The target was an Rrf2 family transcriptional regulator from unclassified Bacillota: MITKKAEYAIIILAELAAHQGDTVLTSREIATSRSIPVNLVIQLMPLLHEAGWTTGTRGPGGGIKLAIDPANITLQEVIEKVDGNISITRCLFSDQPCGNKSHCSLRDIWIKAQTKMLSVLEEVSIKELARAMTRDN

The starting design was a 65-residue minibinder: GILSKIAAEAFLEAFDYAIEKSKLSKEEKKLILKQAKDLLFNYFDEDDEDANETYQKLAEKVEKN

Backbone model:
Amino acid sequence: MITKKAEYAIIILAELAAHQGDTVLTSREIATSRSIPVNLVIQLMPLLHEAGWTTGTRGPGGGIKLAIDPANITLQEVIEKVDGNISITRCLFSDQPCGNKSHCSLRDIWIKAQTKMLSVLEEVSIKELARAMTRDN
Amino acid sequence: GILSKIAAEAFLEAFDYAIEKSKLSKEEKKLILKQAKDLLFNYFDEDDEDANETYQKLAEKVEKN
């Protein structure tokens, strides 16, 4: 349901949120800080910029910072931006030989679960996550 | 970390909500536990304590239904 790519996007945004003010981070610094492959950070950054969550500066001393208050970015929004049309039923049933025998009943259970999980994820912001991650440091 | 705890708790709450009052056959219980495990350990290593505790709670709820 939530891909590794979506998880990395959440971690990138939380890392940027932990650095307040006008501090910028390079893709390399973000990757090193959270042990994310630098190529994935670079690959994800256009999505985060398109969403309006990040902005960049060029040249010496340039880097990446948040463009908006991280309290206004929810985990659910990041997952939807990164994962797009990926649904829980497609992810679960792609490994089914011959398909799902009880497609409607099991599918309905996982649709209910997805709805509840998304409501929980809508209540958590990048700001809240960043504060929790910084405390662990 | 805290992300793993939030994700595991959200998964447990959603699963409990979805299966409450459901009548599951033996084969449906087996399949839904496999699906739940695959989803949960897409985020966590198989030796992660929070994830394993969450899976055990899920399995107990399925067996009770």
């Amino acid at each position: 349901m939530i891909t590794k790519k979506a998880e990395y996007a959440i971690i990138i945004l939380a890392e940027l949120a932990a650095h307040q003010g006008d501090t910028v981070l390079t893709s390399r610094e973000i990757a090193t800080s959270r042990s994310i492959p630098v190529n994935l950070v670079i690959q994800l950054m256009p999505l985060l910029h398109e969403a309006g969550w990040t902005t960049g500066t060029r040249g010496p001393g340039g880097g990446i910072k948040l463009a908006i208050d991280p309290a206004n970015i929810t985990l659910q929004e990041v997952i939807e931006k990164v994962d797009g049309n990926i649904s829980i039923t497609r992810c679960l049933f792609s490994d089914q030989p011959c398909g799902n025998k009880s497609h409607c009943s099991l599918r309905d259970i996982w649709i209910k679960a997805q709805t509840k999980m998304l409501s929980v994820l809508e209540e958590v912001s990048i700001k809240e996550l960043a504060r929790a991650m910084t405390r662990d440091n | 970390g805290i992300l793993s705890k939030i994700a595991a708790e959200a998964f447990l709450e959603a699963f409990d909500y979805a299966i409450e009052k459901s009548k599951l056959s033996k084969e449906e219980k087996k399949l839904i536990l496999k699906q739940a495990k695959d989803l949960l350990f897409n985020y966590f290593d198989e030796d992660d304590e929070d994830a394993n505790e969450t899976y055990q709670k899920l399995a107990e709820k399925v067996e009770k239904n």

The site was mostly helical and hydrophobic, running from target residues L106, I109 and W110 past M117 and V120 to L129, with L92 and the target's N-terminus alongside. Two binder helices lay against it. All structures and effects on binding were computed, not measured.

The first variant combined F15Y, L31I and Y43E. Binder F15 had rested on target W110, L31 on target L106, and Y43 had grazed target I2. Predicted binding seemed weaker than for the starting design, which remained the working design. No reliable pose emerged. Added polarity beside hydrophobic residues may have hurt, but no single mutation could be blamed.

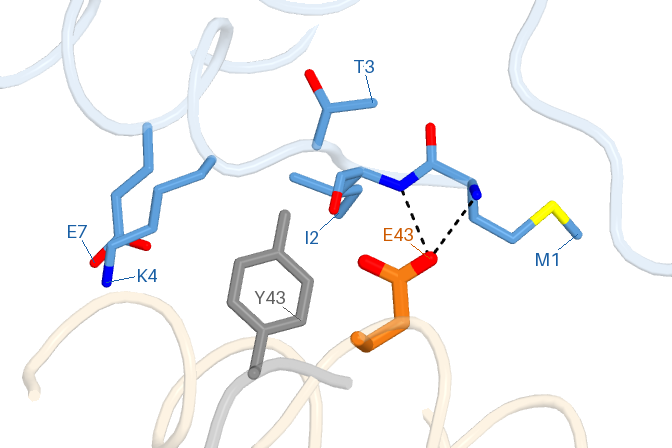
Y43E near target M1, I2 and E7, with the old side chain gray, the new one orange and target residues blue. Here and below, any dashes link polar atoms that lie close in one sampled model; the text follows the consensus of the predictions, so the two can differ.

Y43M changed only the tyrosine that grazed target I2. The prediction pointed to a gain in affinity, and this became the working design. M43 packed against target M1 and M117, while binder E28 gained a hydrogen bond to target S105. Flexible methionine probably settled among these nonpolar side chains more easily than a rigid ring.

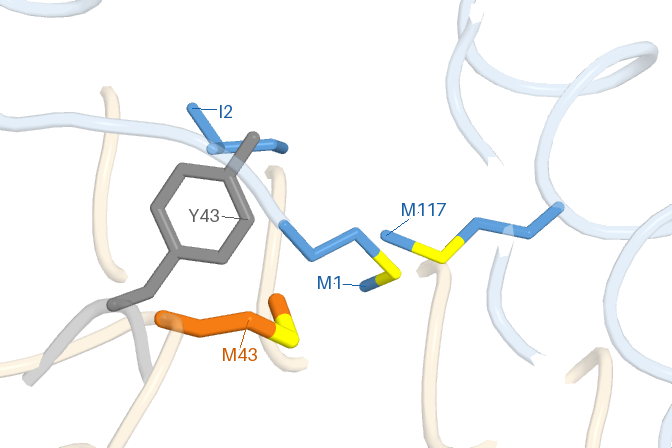
Y43M with target M1, I2 and M117, the old binder laid onto the new pose.

F15W enlarged the ring resting on target W110. The predicted consequence was weakened binding. The model could not place this variant confidently, suggesting that the space suited phenylalanine better than a bulkier ring with a polar NH.

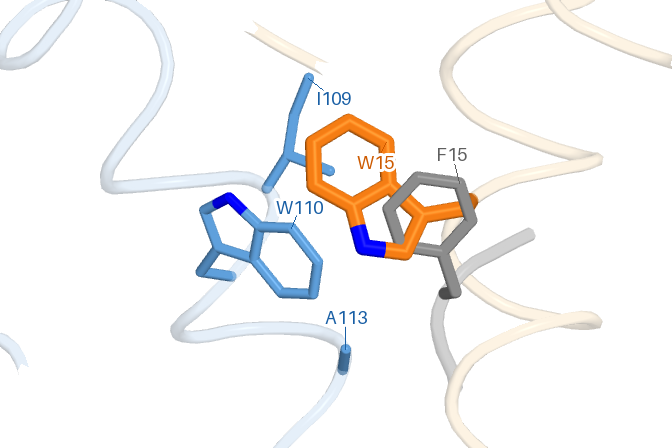
F15W beside target I109, W110 and A113.

Next came F15H, I19T and Q35I together. F15 had touched target W110, I19 had brushed target I109, and Q35 had packed on target L92 and W110 while hydrogen-bonding to the latter. Modelled binding worsened greatly, with no dependable pose. The first two mutations reduced hydrophobicity and the third removed a hydrogen-bonding group, but their effects could not be separated.

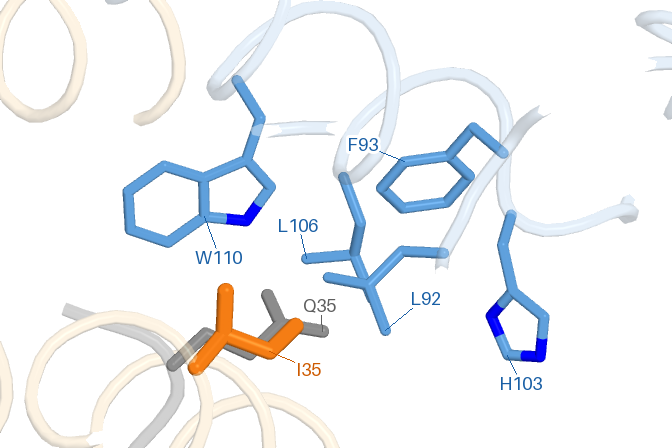
Q35I among target L92, F93, H103, L106 and W110.

S4T added a methyl group to a serine that only just reached target E7. The variant was predicted to lower affinity. T4 made no steady contact, and packing shifted: binder L3 and F11 gained partners, while A14, Y17 and A18 lost target M117, K116 and A113, respectively. Threonine's branched side chain may have disturbed the first helix.

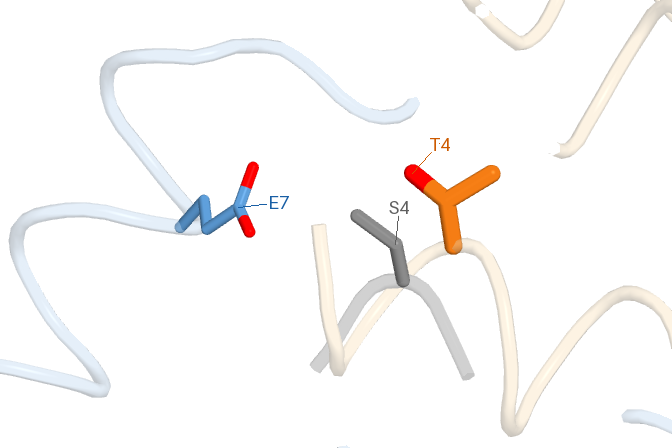
S4T near target E7.

Q35M replaced the glutamine hydrogen-bonded to target W110 with a nonpolar residue of similar length. The result was a poorer predicted binder, without a trustworthy pose. Length alone was apparently insufficient, and the amide probably mattered.

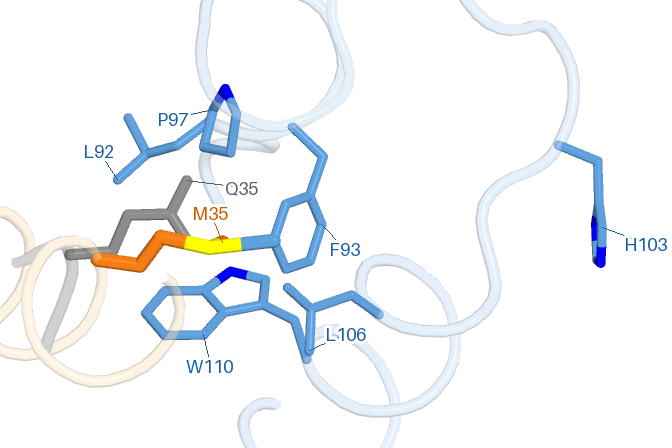
Q35M among target L92, F93, H103, L106 and W110.

Y17W exchanged the tyrosine lying against target K116 for a larger aromatic residue. Computed binding strength fell below that of the working design. The pose was too uncertain for contacts to explain the loss.

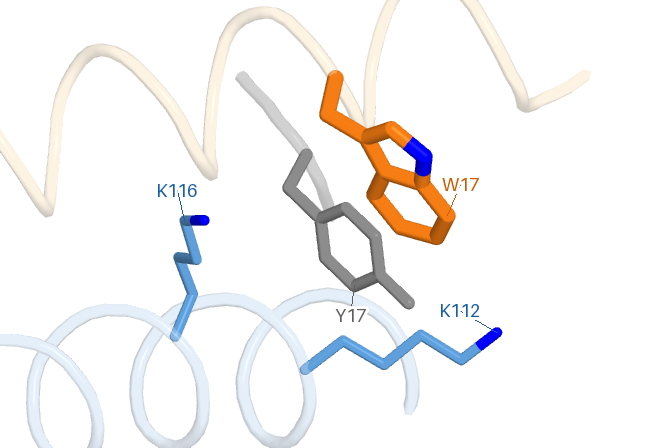
Y17W beside target K112 and K116.

F11W altered another phenylalanine packed on target W110. The model signalled a loss of affinity and settled on no clear arrangement. As at binder position 15, tryptophan may have been too bulky.

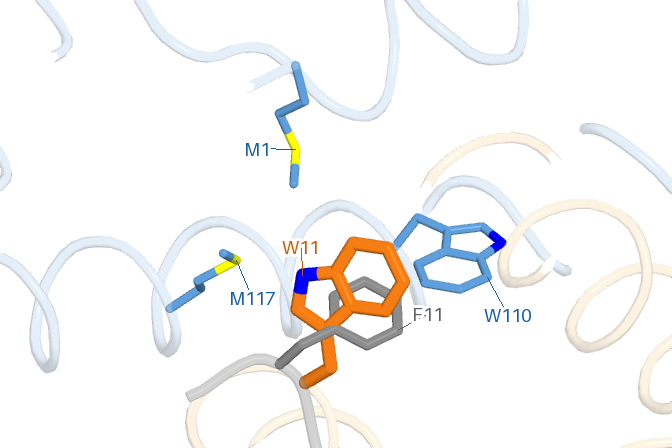
F11W with target M1, W110 and M117, the variant laid onto the earlier design's pose.

Q35N kept the amide that bonded to target W110 but shortened its side chain by one carbon. Greatly weakened binding was predicted, and no credible pose was found. Together with the isoleucine and methionine variants, this suggested that the position needed both a polar tip and glutamine's reach.

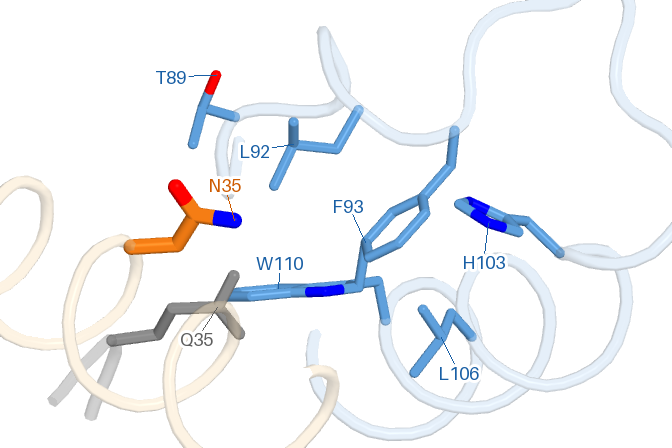
Q35N among target L92, F93, L106 and W110.

N42E put a longer, acidic side chain where asparagine had lightly touched target M1, I2 and C91. It worsened modelled binding. E42 retained only a glancing contact with target M1, and binder Q35 lost its packing on target L92. Glutamate may have been too long to fit well here.

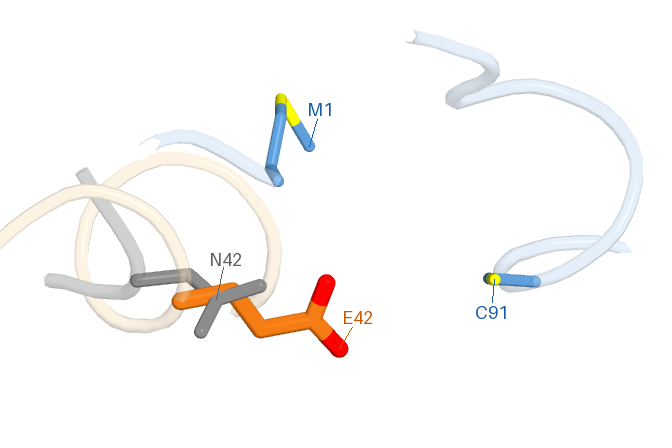
N42E near target M1 and C91.

A18Q lengthened an alanine nestled against target I109, K112 and A113. This mutation was classed as lowering predicted affinity. Q18 kept only K112, and binder A14 and Y17 lost target M117 and K116, although F15 gained target I109 and L31 gained target H103. A small side chain probably let the helix lie closer.

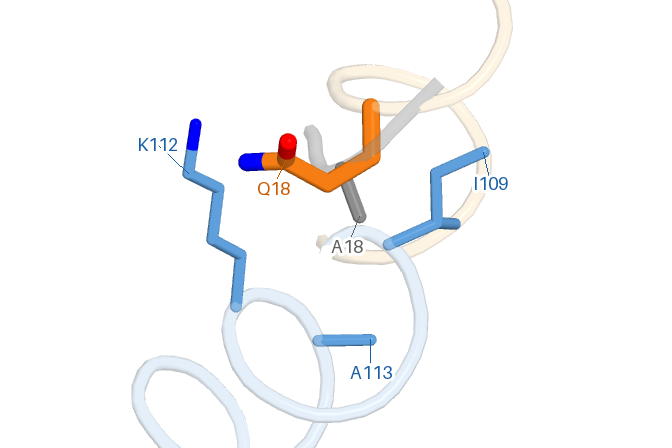
A18Q against target I109, K112 and A113.

The next variant combined L3Y, S4N and L39I. L3 had packed on target E7 and I10, S4 had skimmed E7, and L39 had contacted target I88, L92 and W110. It was a better predicted binder and became the working design. Y3 added target I2 to its partners, while N4 and I39 preserved the earlier contacts. Binder A10 gained target M117, and M43 lost target M1. The larger ring may have covered more surface, but no mutation was tested alone.

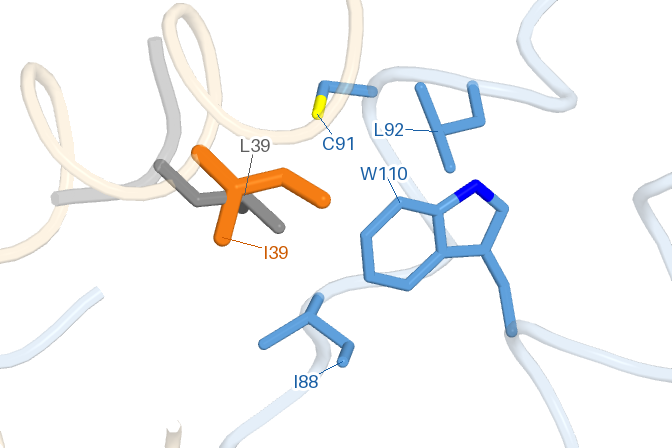
L39I among target I88, C91, L92 and W110.

G1A and I6V were then paired. G1 had made no lasting contact, and I6 had barely reached target L75 and L129. Predicted binding seemed level with the working design, which was retained. A1 remained unengaged and V6 packed on target V124, but binder Y3 lost target I2, so gains and losses may have cancelled.

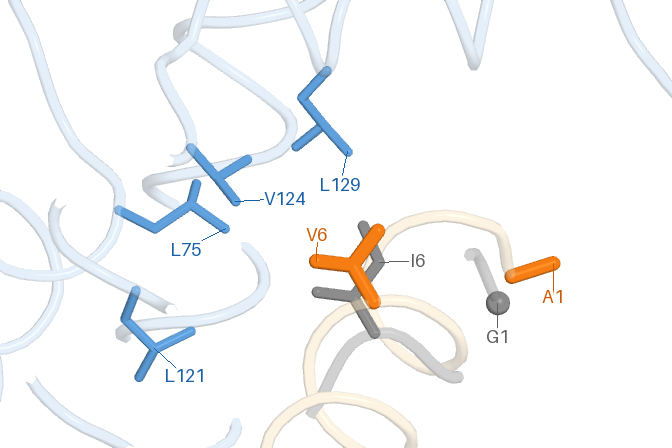
I6V and G1A, with target L75, L121, V124 and L129.

G1S with I6V revisited the same free glycine and loosely packed isoleucine. The calculation indicated an affinity gain, and both mutations entered the working design. V6 again met target V124, S1 brushed target E7, and binder M43 regained target M1. Only residue 1 differed from the preceding variant, so serine appeared responsible for the advantage, perhaps by steadying the start of the helix. The value of V6 itself remained unclear.

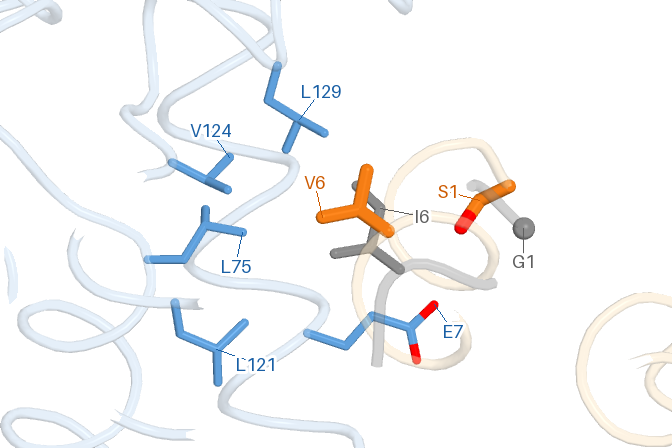
I6V and G1S, with target E7, L75, L121, V124 and L129.

I32F introduced a ring where isoleucine had packed on target L106, I109 and W110. The expected consequence was weaker binding. F32 lost L106, binder F11 lost target W110, and M43 lost target M117, although binder E13 formed a salt bridge with target K116. The ring probably pushed neighbouring contacts out of place.

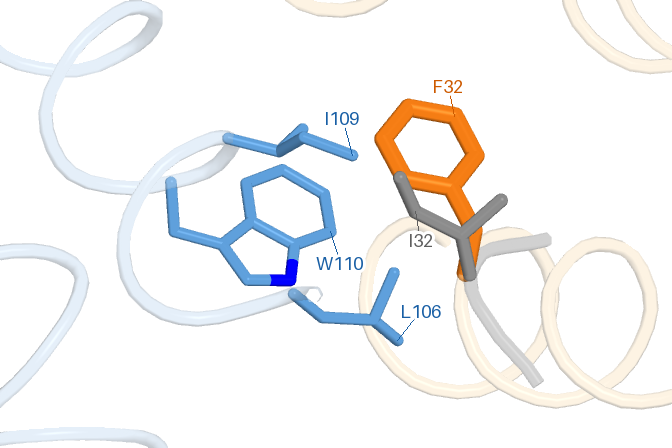
I32F against target L106, I109 and W110.

N42D made the asparagine near target M1, I2 and C91 acidic without changing its length. It improved computed binding and was carried forward. D42 formed a hydrogen bond to the backbone of target M1. Since glutamate had fared worse, albeit in an earlier design, the benefit probably depended on short reach as well as charge.

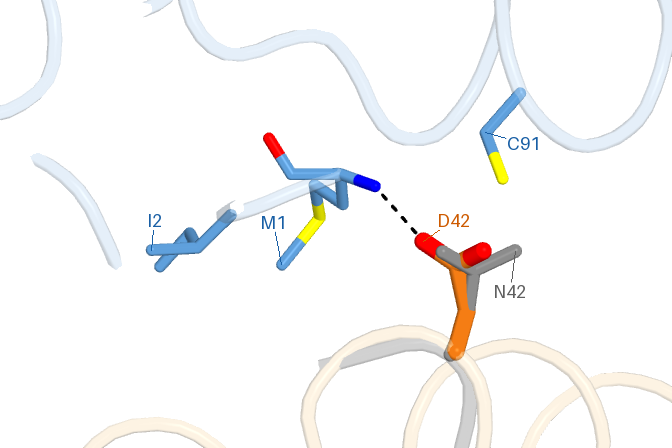
N42D near target M1, I2 and C91.

This variant was the best overall, with a confidently modelled interface and far stronger predicted binding than the start. It carried G1S, L3Y, S4N, I6V, L39I, N42D and Y43M: SIYNKVAAEAFLEAFDYAIEKSKLSKEEKKLILKQAKDILFDMFDEDDEDANETYQKLAEKVEKN

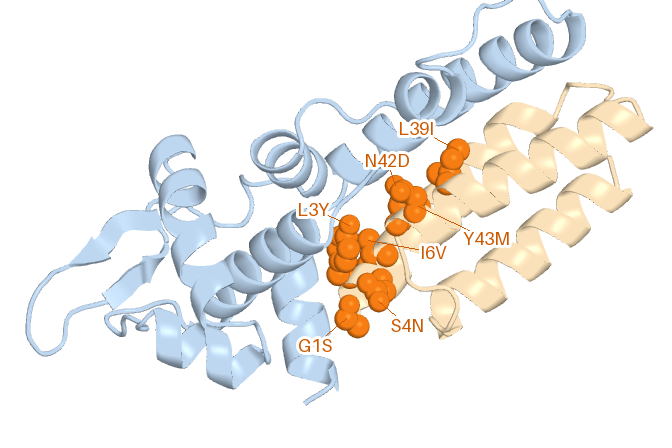
The final complex, with the target pale blue, the binder pale orange and side chains that differ from the start as orange spheres.

The predictions favored a binder that closely surrounded target W110, using phenylalanines at 11 and 15, aliphatic residues at 32 and 39, alanine at 36, and glutamine at 35 for its hydrogen bond. Binder alanines 10, 14 and 18 lay against the target helix running from I109 to L121, with Y17 over its lysines. Near the target's N-terminus, the model preferred flexible methionine at binder position 43 and short, acidic aspartate at 42. Serine at 1 was favored over alanine, whereas Y3, N4, V6 and I39 were supported only in combination. The predictions argued against larger side chains at 11, 15, 17, 18 and 32, threonine at 4, glutamate at 42, and shortening Q35 or removing its amide.